Gripping a helical surface where greasy side chains lie among polar ones is a chemical compromise: a binder must cover the first kind without leaving the second stripped of water and unpaired. Here the surface belongs to the Spo0E-like sporulation regulatory protein of Listeria, and the binder is an antibody Fv.

Target sequence: MISERQKLLNSIYQQLATVRTHSERYAENVSEKMLNASNKELELILGDVISYQLDYERKMENHPPRRRGDYDYR

Starting design: VH: EVQLVESGGGLVQPGGSLRLSCATSGYISSWDPLHWMRQAPGKGLEWVAGILELIALTSYADSVKGRFTISVDKSKNTLYLQMNSLRAEDTAVYYCARNRFGKGRNGPIGPDVWGQGTLVTVSS VL: DIQMTQSPSSLSASVGDRVTITCRASQDLSGNLNWYQQKPGKAPKLLIYYASTLQSGVPSRFSGSGSGTDYTLTISSLQPEDFATYYCQQLFLVILTFGAGTKVEIK

The two are predicted to dock like this:
């Protein structure tokens, strides 16, 4: 059975996997906040991470990143 | 590269306890889930437990909930499975495995590195 | 939990045959489906992940396809080393589910 908490954790984790490619410190800080977070706190964290990624993408529309050859998904 | 070696298997009586160890070598990211699987003689693969240390998340198959505990000791680079209240149906080869991100993906791909297995026999 | 139905449970085939194994899930996996090969006495080996991506070092005669609830592993020309048991596997973060397996035997 996949609980509501498990679904929230998975959603945040997937968002953080994207965010960590350009904002590793922020992603680490979020993972620390997830420790012992309530489901209500996790919902807020998910919203914050989504907003953070959207803000990053808006910045990149105006200042496209230089090409990097390697990936950072480890 | 990454290598996993299980140990701690053996013969134990029903109701007994046993702790399995999985020594890890090479780089394993805190973002990679770790798992225990098992396979009873002549049977298929069964997932037992998983852990994601990054966020202290653990999960267990219904058949082992309340009896088994998965844990990691980062200082020793070792994954553990504490097995209590053992039953005959827990007899199996136990494997540990690492689950990493796929290239160009934003999530784990599934267990891609497995140990060789350690046999647990629960019998009078 | 997600239930996985793997078909057939066993099959007999000759070297050179095209072999197809299917896996059906009780709900949409959105491509989060893997295939494993296991030979007697050995740990499983990852062949294909995310339904169709071939793991490094796996021969190109192996391919995977499918979406939603229905997935297929194909071996285009069976080789002697391909006689083994094959498992599909679904994952959701730290939770895994394996199919019951398909034993591929020499005819």

All structures and binding outcomes here are computed predictions, and none comes from an assay. Numbering is sequential along each chain, not by antibody convention. Each trial mutates the baseline, the best design so far, and mutations carry forward only when they come out ahead.

## Trial 1

Problem: What follows from leucine in place of both heavy-chain Tyr27 and Gly107?

Solution: The pair comes out ahead in the prediction and becomes the baseline. Position 27 gives up its contact with target Arg74, while Leu107 reaches target Gln14, where glycine had no steady partner. The added packing may help, but neither mutation is tested alone.

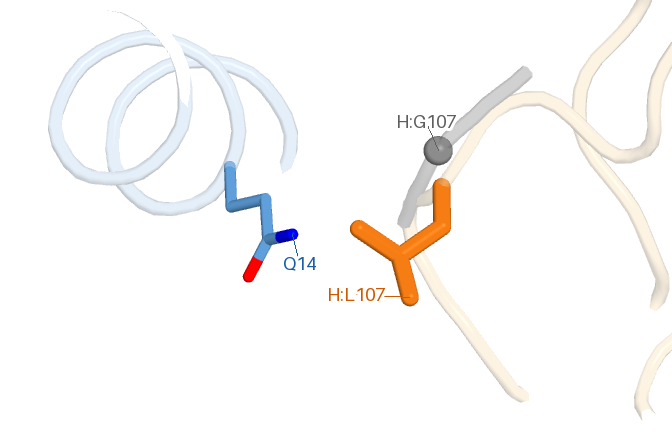
Leucine (orange) in place of heavy-chain Gly107 (gray), with target Gln14 (blue). Only one of the repeated predictions is pictured each time, with dashes for its possible hydrogen bonds; the text counts only contacts that most of the models share.

## Trial 2

Problem: How does phenylalanine fare in place of heavy-chain Leu52?

Solution: It comes out behind in the prediction. Either side chain meets target Tyr13, but heavy-chain Trp31 loses its backbone hydrogen bond to that tyrosine, and heavy-chain Leu107 and Pro108 lose their packing. Despite new contacts elsewhere, the larger ring seems to unsettle the fit.

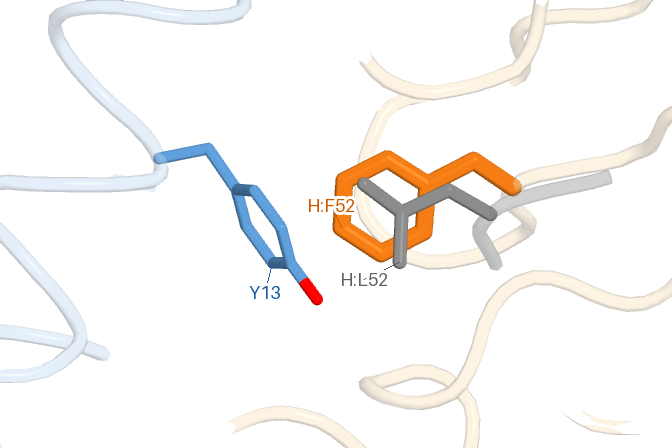
Phenylalanine in place of heavy-chain Leu52, with target Tyr13.

## Trial 3

Problem: What does aspartate do in place of heavy-chain Asn99?

Solution: The prediction puts it behind. Neither residue steadily touches the target, so contacts offer no explanation. A negative charge may sit poorly at the base of CDR-H3.

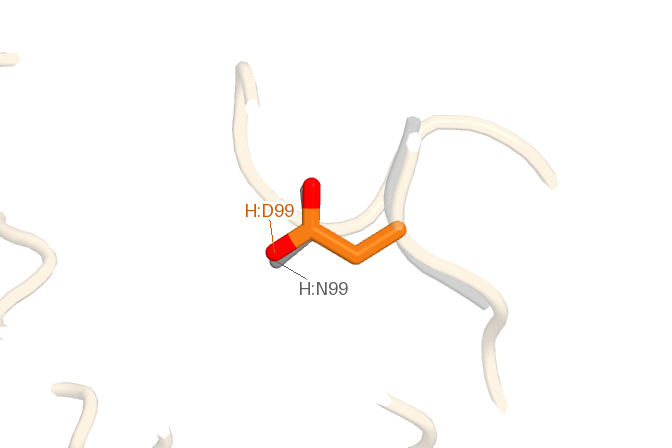
Aspartate in place of heavy-chain Asn99, with no target residue nearby.

## Trial 4

Problem: What happens with arginine in place of heavy-chain Ile55 and phenylalanine in place of heavy-chain Leu107?

Solution: This variant falls far behind in the prediction and cannot be placed reliably on the target. Ile55 lay against target Leu9 and Met34, and Leu107 against target Gln14. A charge probably suits that greasy first patch badly, though the new ring could also be responsible.

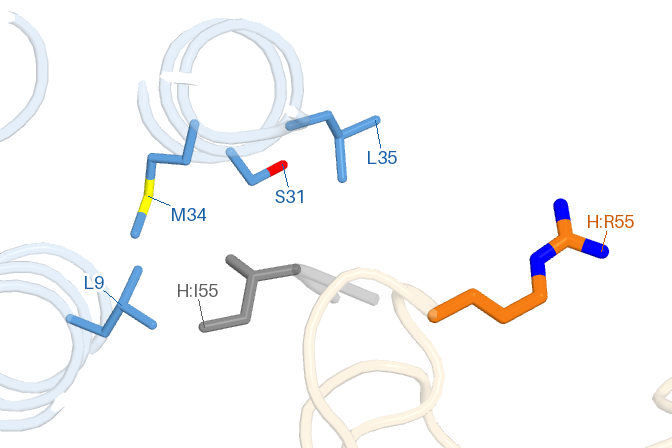
Arginine in place of heavy-chain Ile55, overlaid on the earlier pose with target Leu9, Ser31, Met34 and Leu35.

## Trial 5

Problem: How does the design respond to tyrosine in place of both heavy-chain Leu54 and light-chain Phe92?

Solution: It comes out far behind, with its predicted placement uncertain. In the baseline, Leu54 touches target Tyr13 and Ser31, while Phe92 covers target Ile2, Gln6, Lys7 and Asn10. Extra bulk at the first site or an unpaired hydroxyl at either could be the cause.

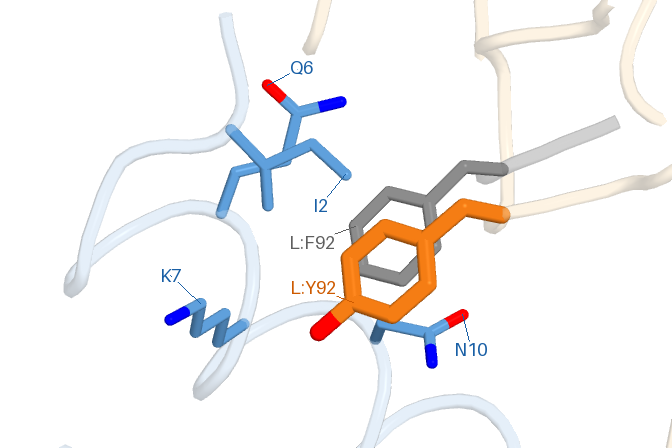
Tyrosine in place of light-chain Phe92, with target Ile2, Gln6, Lys7 and Asn10.

## Trial 6

Problem: What is the effect of proline in place of light-chain Asn32?

Solution: Proline comes out ahead in the prediction and joins the baseline. Neither residue has a steady target contact to explain this. Proline restricts the backbone, so it may hold CDR-L1 in a useful shape.

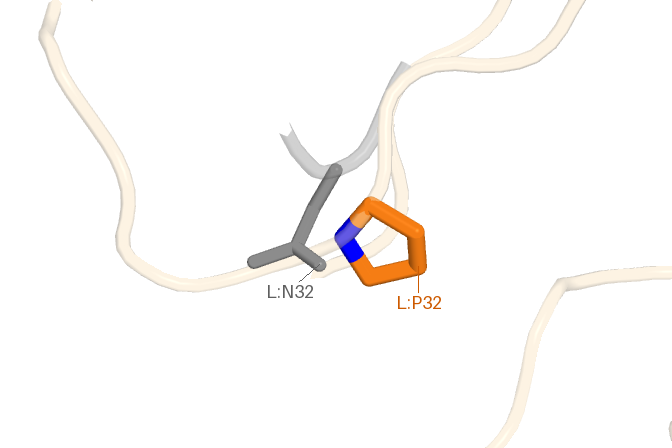
Proline in place of light-chain Asn32, with no target residue nearby.

## Trial 7

Problem: How does valine do in place of heavy-chain Leu52?

Solution: In the prediction, it lands behind. Valine still touches target Tyr13 and other contacts appear, but light-chain Leu93 loses target Leu9. With a larger and a smaller residue both trailing, leucine's size and shape seem to fit best.

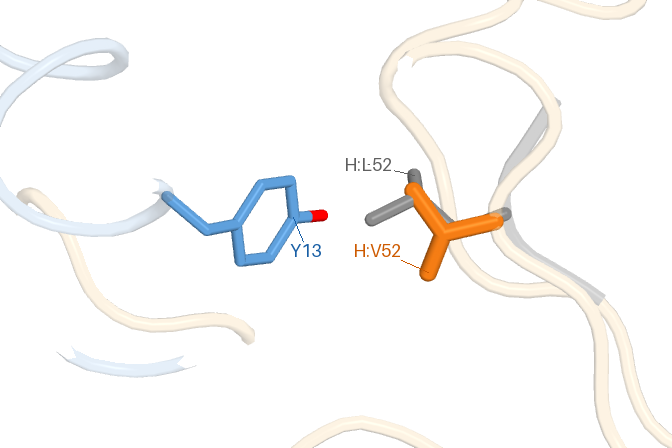
Valine in place of heavy-chain Leu52, with target Tyr13.

## Trial 8

Problem: What comes of asparagine in place of light-chain Ser30 and proline in place of light-chain Ile95?

Solution: Together they come out far behind, without a trustworthy predicted arrangement. Ser30 had no steady target partner and Ile95 only grazed target Ile2 and Gln6, so contacts explain little. Proline might distort CDR-L3, but its effect is not isolated.

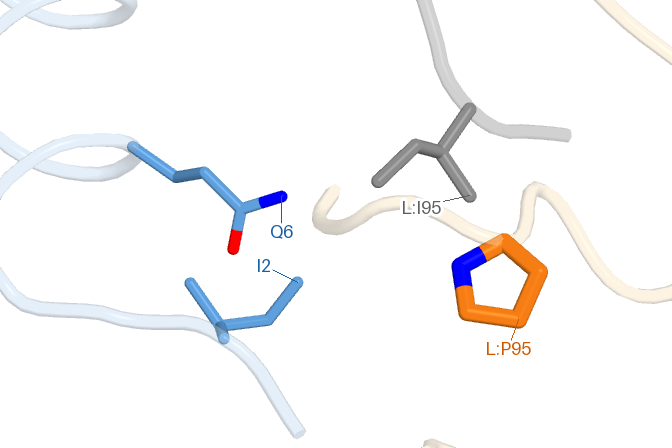
Proline in place of light-chain Ile95, overlaid on the earlier pose with target Ile2 and Gln6.

## Trial 9

Problem: What about glutamate in place of heavy-chain Trp31, with glycine in place of heavy-chain Leu54?

Solution: The prediction leaves this pair far behind and finds no dependable placement. Trp31 spread across target Leu16, Arg20 and Ala27, and Leu54 met target Tyr13 and Ser31. Both mutations remove nonpolar surface, a loss that a possible salt bridge to Arg20 apparently cannot offset.

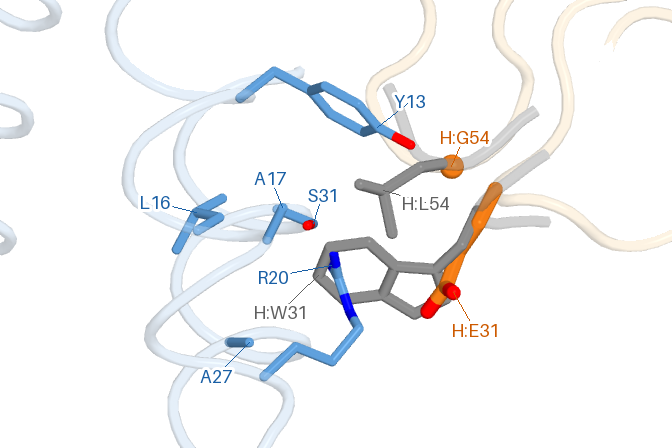
Glutamate and glycine in place of heavy-chain Trp31 and Leu54, with target Tyr13, Leu16, Arg20, Ala27 and Ser31.

## Trial 10

Problem: Where does threonine in place of heavy-chain Leu54 leave the design?

Solution: It comes out behind in the prediction. Leucine rested on target Tyr13 and Ser31, whereas threonine only brushes target Ser31 and Leu35. Heavy-chain Ile55 also loses target Leu9. Threonine may be too short or too polar.

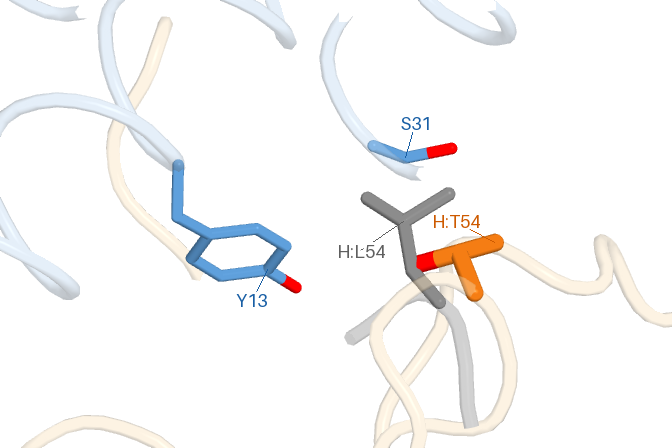
Threonine in place of heavy-chain Leu54, with target Tyr13 and Ser31.

## Trial 11

Problem: What results from valine in place of heavy-chain Leu54 and glutamine in place of heavy-chain Asn106?

Solution: The combination trails in the prediction. Like threonine, nonpolar valine misses target Tyr13, suggesting that reach matters. However, Gln106 loses asparagine's contacts with target Ala17 and Thr18, so either mutation may contribute.

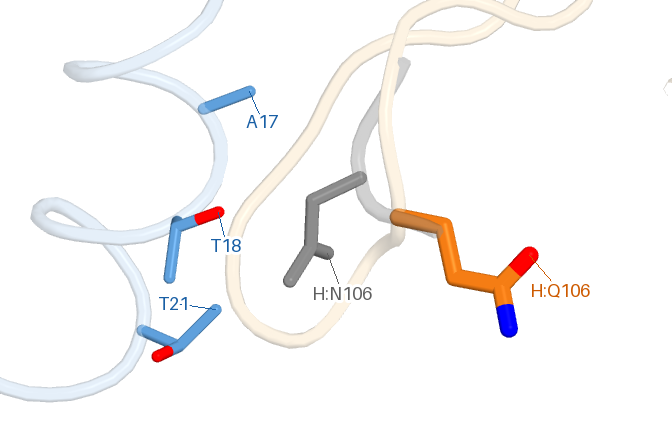
Glutamine in place of heavy-chain Asn106, with target Ala17, Thr18 and Thr21.

## Trial 12

Problem: How does threonine perform in place of heavy-chain Asn106?

Solution: It comes out about level in the prediction, so asparagine stays. Threonine keeps the contact with target Thr18 but drops Ala17, suggesting that either small polar residue serves here.

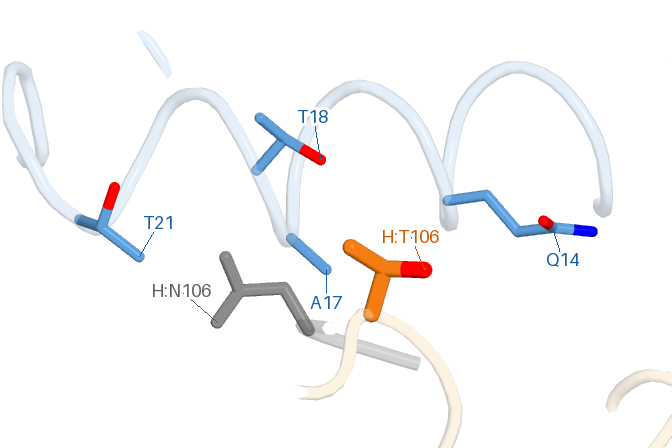
Threonine in place of heavy-chain Asn106, with target Gln14, Ala17, Thr18 and Thr21.

## Trial 13

Problem: What does alanine do in place of light-chain Leu96?

Solution: The prediction puts it ahead, making it the baseline. Neither residue steadily contacts the target, but heavy-chain Asn106 gains packing against target Gln14 and a hydrogen bond to target Thr18. Light-chain Leu93 trades target Tyr13 for Gln6. The smaller side chain may let neighbouring loops resettle.

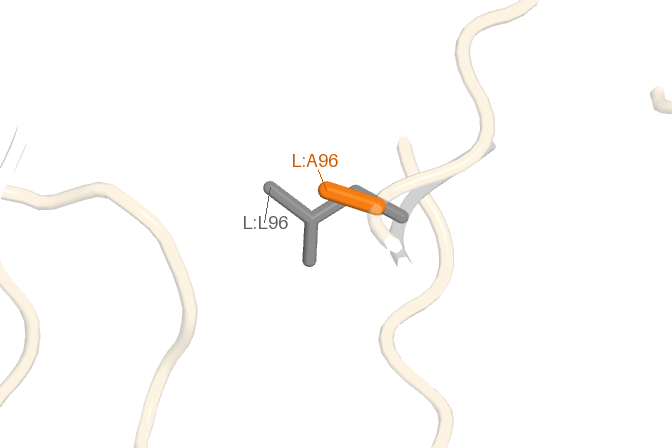
Alanine in place of light-chain Leu96, with no target residue nearby.

## Trial 14

Problem: What happens with isoleucine in place of light-chain Leu93?

Solution: Isoleucine comes out behind in the prediction. It keeps target Asn10 and picks up Tyr13, but loses Gln6 and Leu9. Since the two residues are isomers, branching next to the backbone is the likely difficulty.

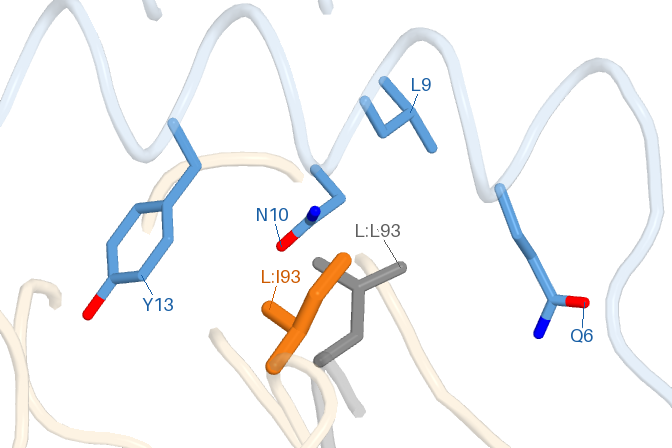
Isoleucine in place of light-chain Leu93, with target Gln6, Leu9, Asn10 and Tyr13.

## Trial 15

Problem: How does valine fare in place of light-chain Leu93?

Solution: It falls far behind in the prediction. Valine makes the same contacts as isoleucine, while light-chain Phe92 loses target Gln6 and heavy-chain Asn106 loses target Gln14 and its hydrogen bond to Thr18. The same branching with less bulk may loosen the wider interface.

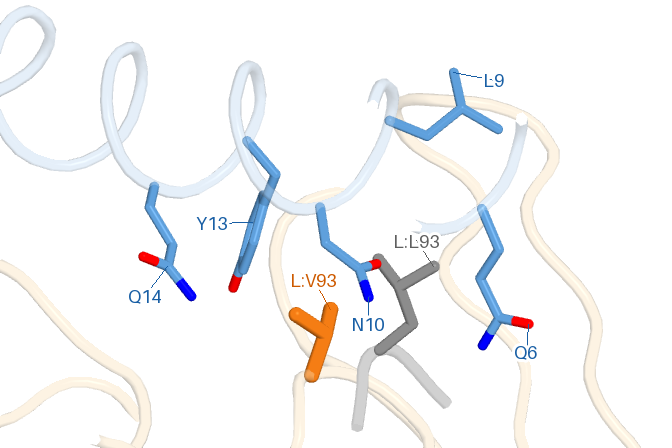
Valine in place of light-chain Leu93, with target Gln6, Leu9, Asn10, Tyr13 and Gln14.

## Trial 16

Problem: What follows from alanine in place of heavy-chain Ile55?

Solution: The variant comes out far behind in the prediction. Isoleucine pressed against target Leu9 and Met34, which alanine merely skims. Heavy-chain Trp31 and Asn106 also lose target Ala17 and Gln14, respectively. A methyl group seems too small for this hydrophobic patch.

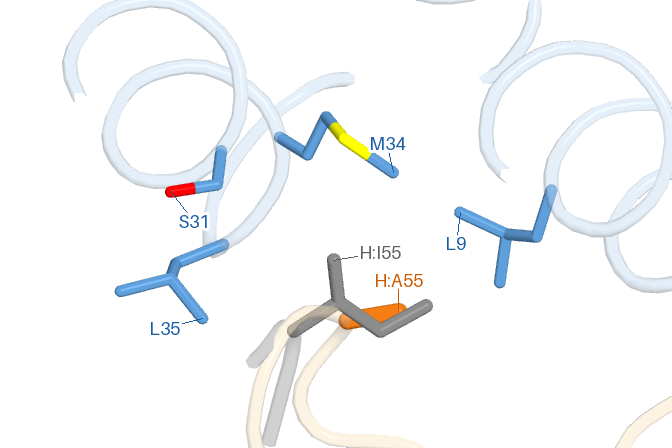
Alanine in place of heavy-chain Ile55, with target Leu9, Ser31, Met34 and Leu35.

## What the predictions favor

The best design is that of trial 13, far ahead of the start and with a confidently predicted interface. It carries heavy-chain Leu27 and Leu107 and light-chain Pro32 and Ala96.

Final design: VH: EVQLVESGGGLVQPGGSLRLSCATSGLISSWDPLHWMRQAPGKGLEWVAGILELIALTSYADSVKGRFTISVDKSKNTLYLQMNSLRAEDTAVYYCARNRFGKGRNLPIGPDVWGQGTLVTVSS VL: DIQMTQSPSSLSASVGDRVTITCRASQDLSGPLNWYQQKPGKAPKLLIYYASTLQSGVPSRFSGSGSGTDYTLTISSLQPEDFATYYCQQLFLVIATFGAGTKVEIK

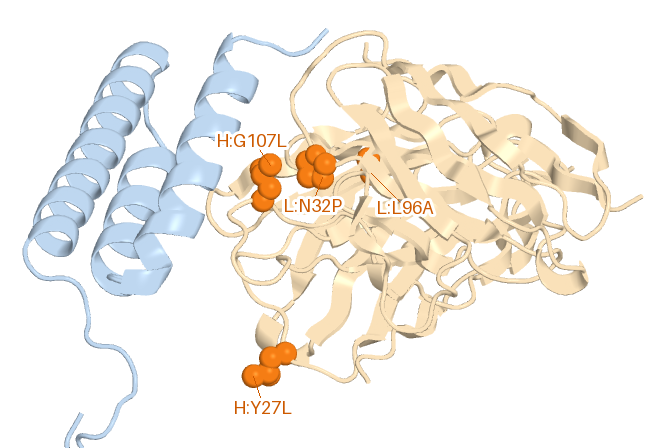
The final complex, with the target pale blue, the binder pale orange and the changed side chains as orange spheres.

The predictions favor closely fitted nonpolar side chains. On the heavy chain, these are leucines at 52 and 54 around target Tyr13, joined by Phe101 and Pro108, and isoleucine at 55 over target Leu9 and Met34. Heavy-chain Trp31 supplies a broad ring and a backbone hydrogen bond, and position 106 accepts asparagine or threonine. On the light chain, Phe92 and Leu93 cover the helix around target Gln6 and Asn10. Heavy-chain Trp31 and Leu107 and light-chain Phe92 change only alongside other mutations, so their individual worth is less certain.

The predictions disfavor shortening heavy-chain 54 or 55, resizing heavy-chain 52, aspartate at heavy-chain 99, and branching near the backbone at light-chain 93. They favor keeping that core intact and adjusting the residues that appear to support it, as with light-chain Pro32 and Ala96.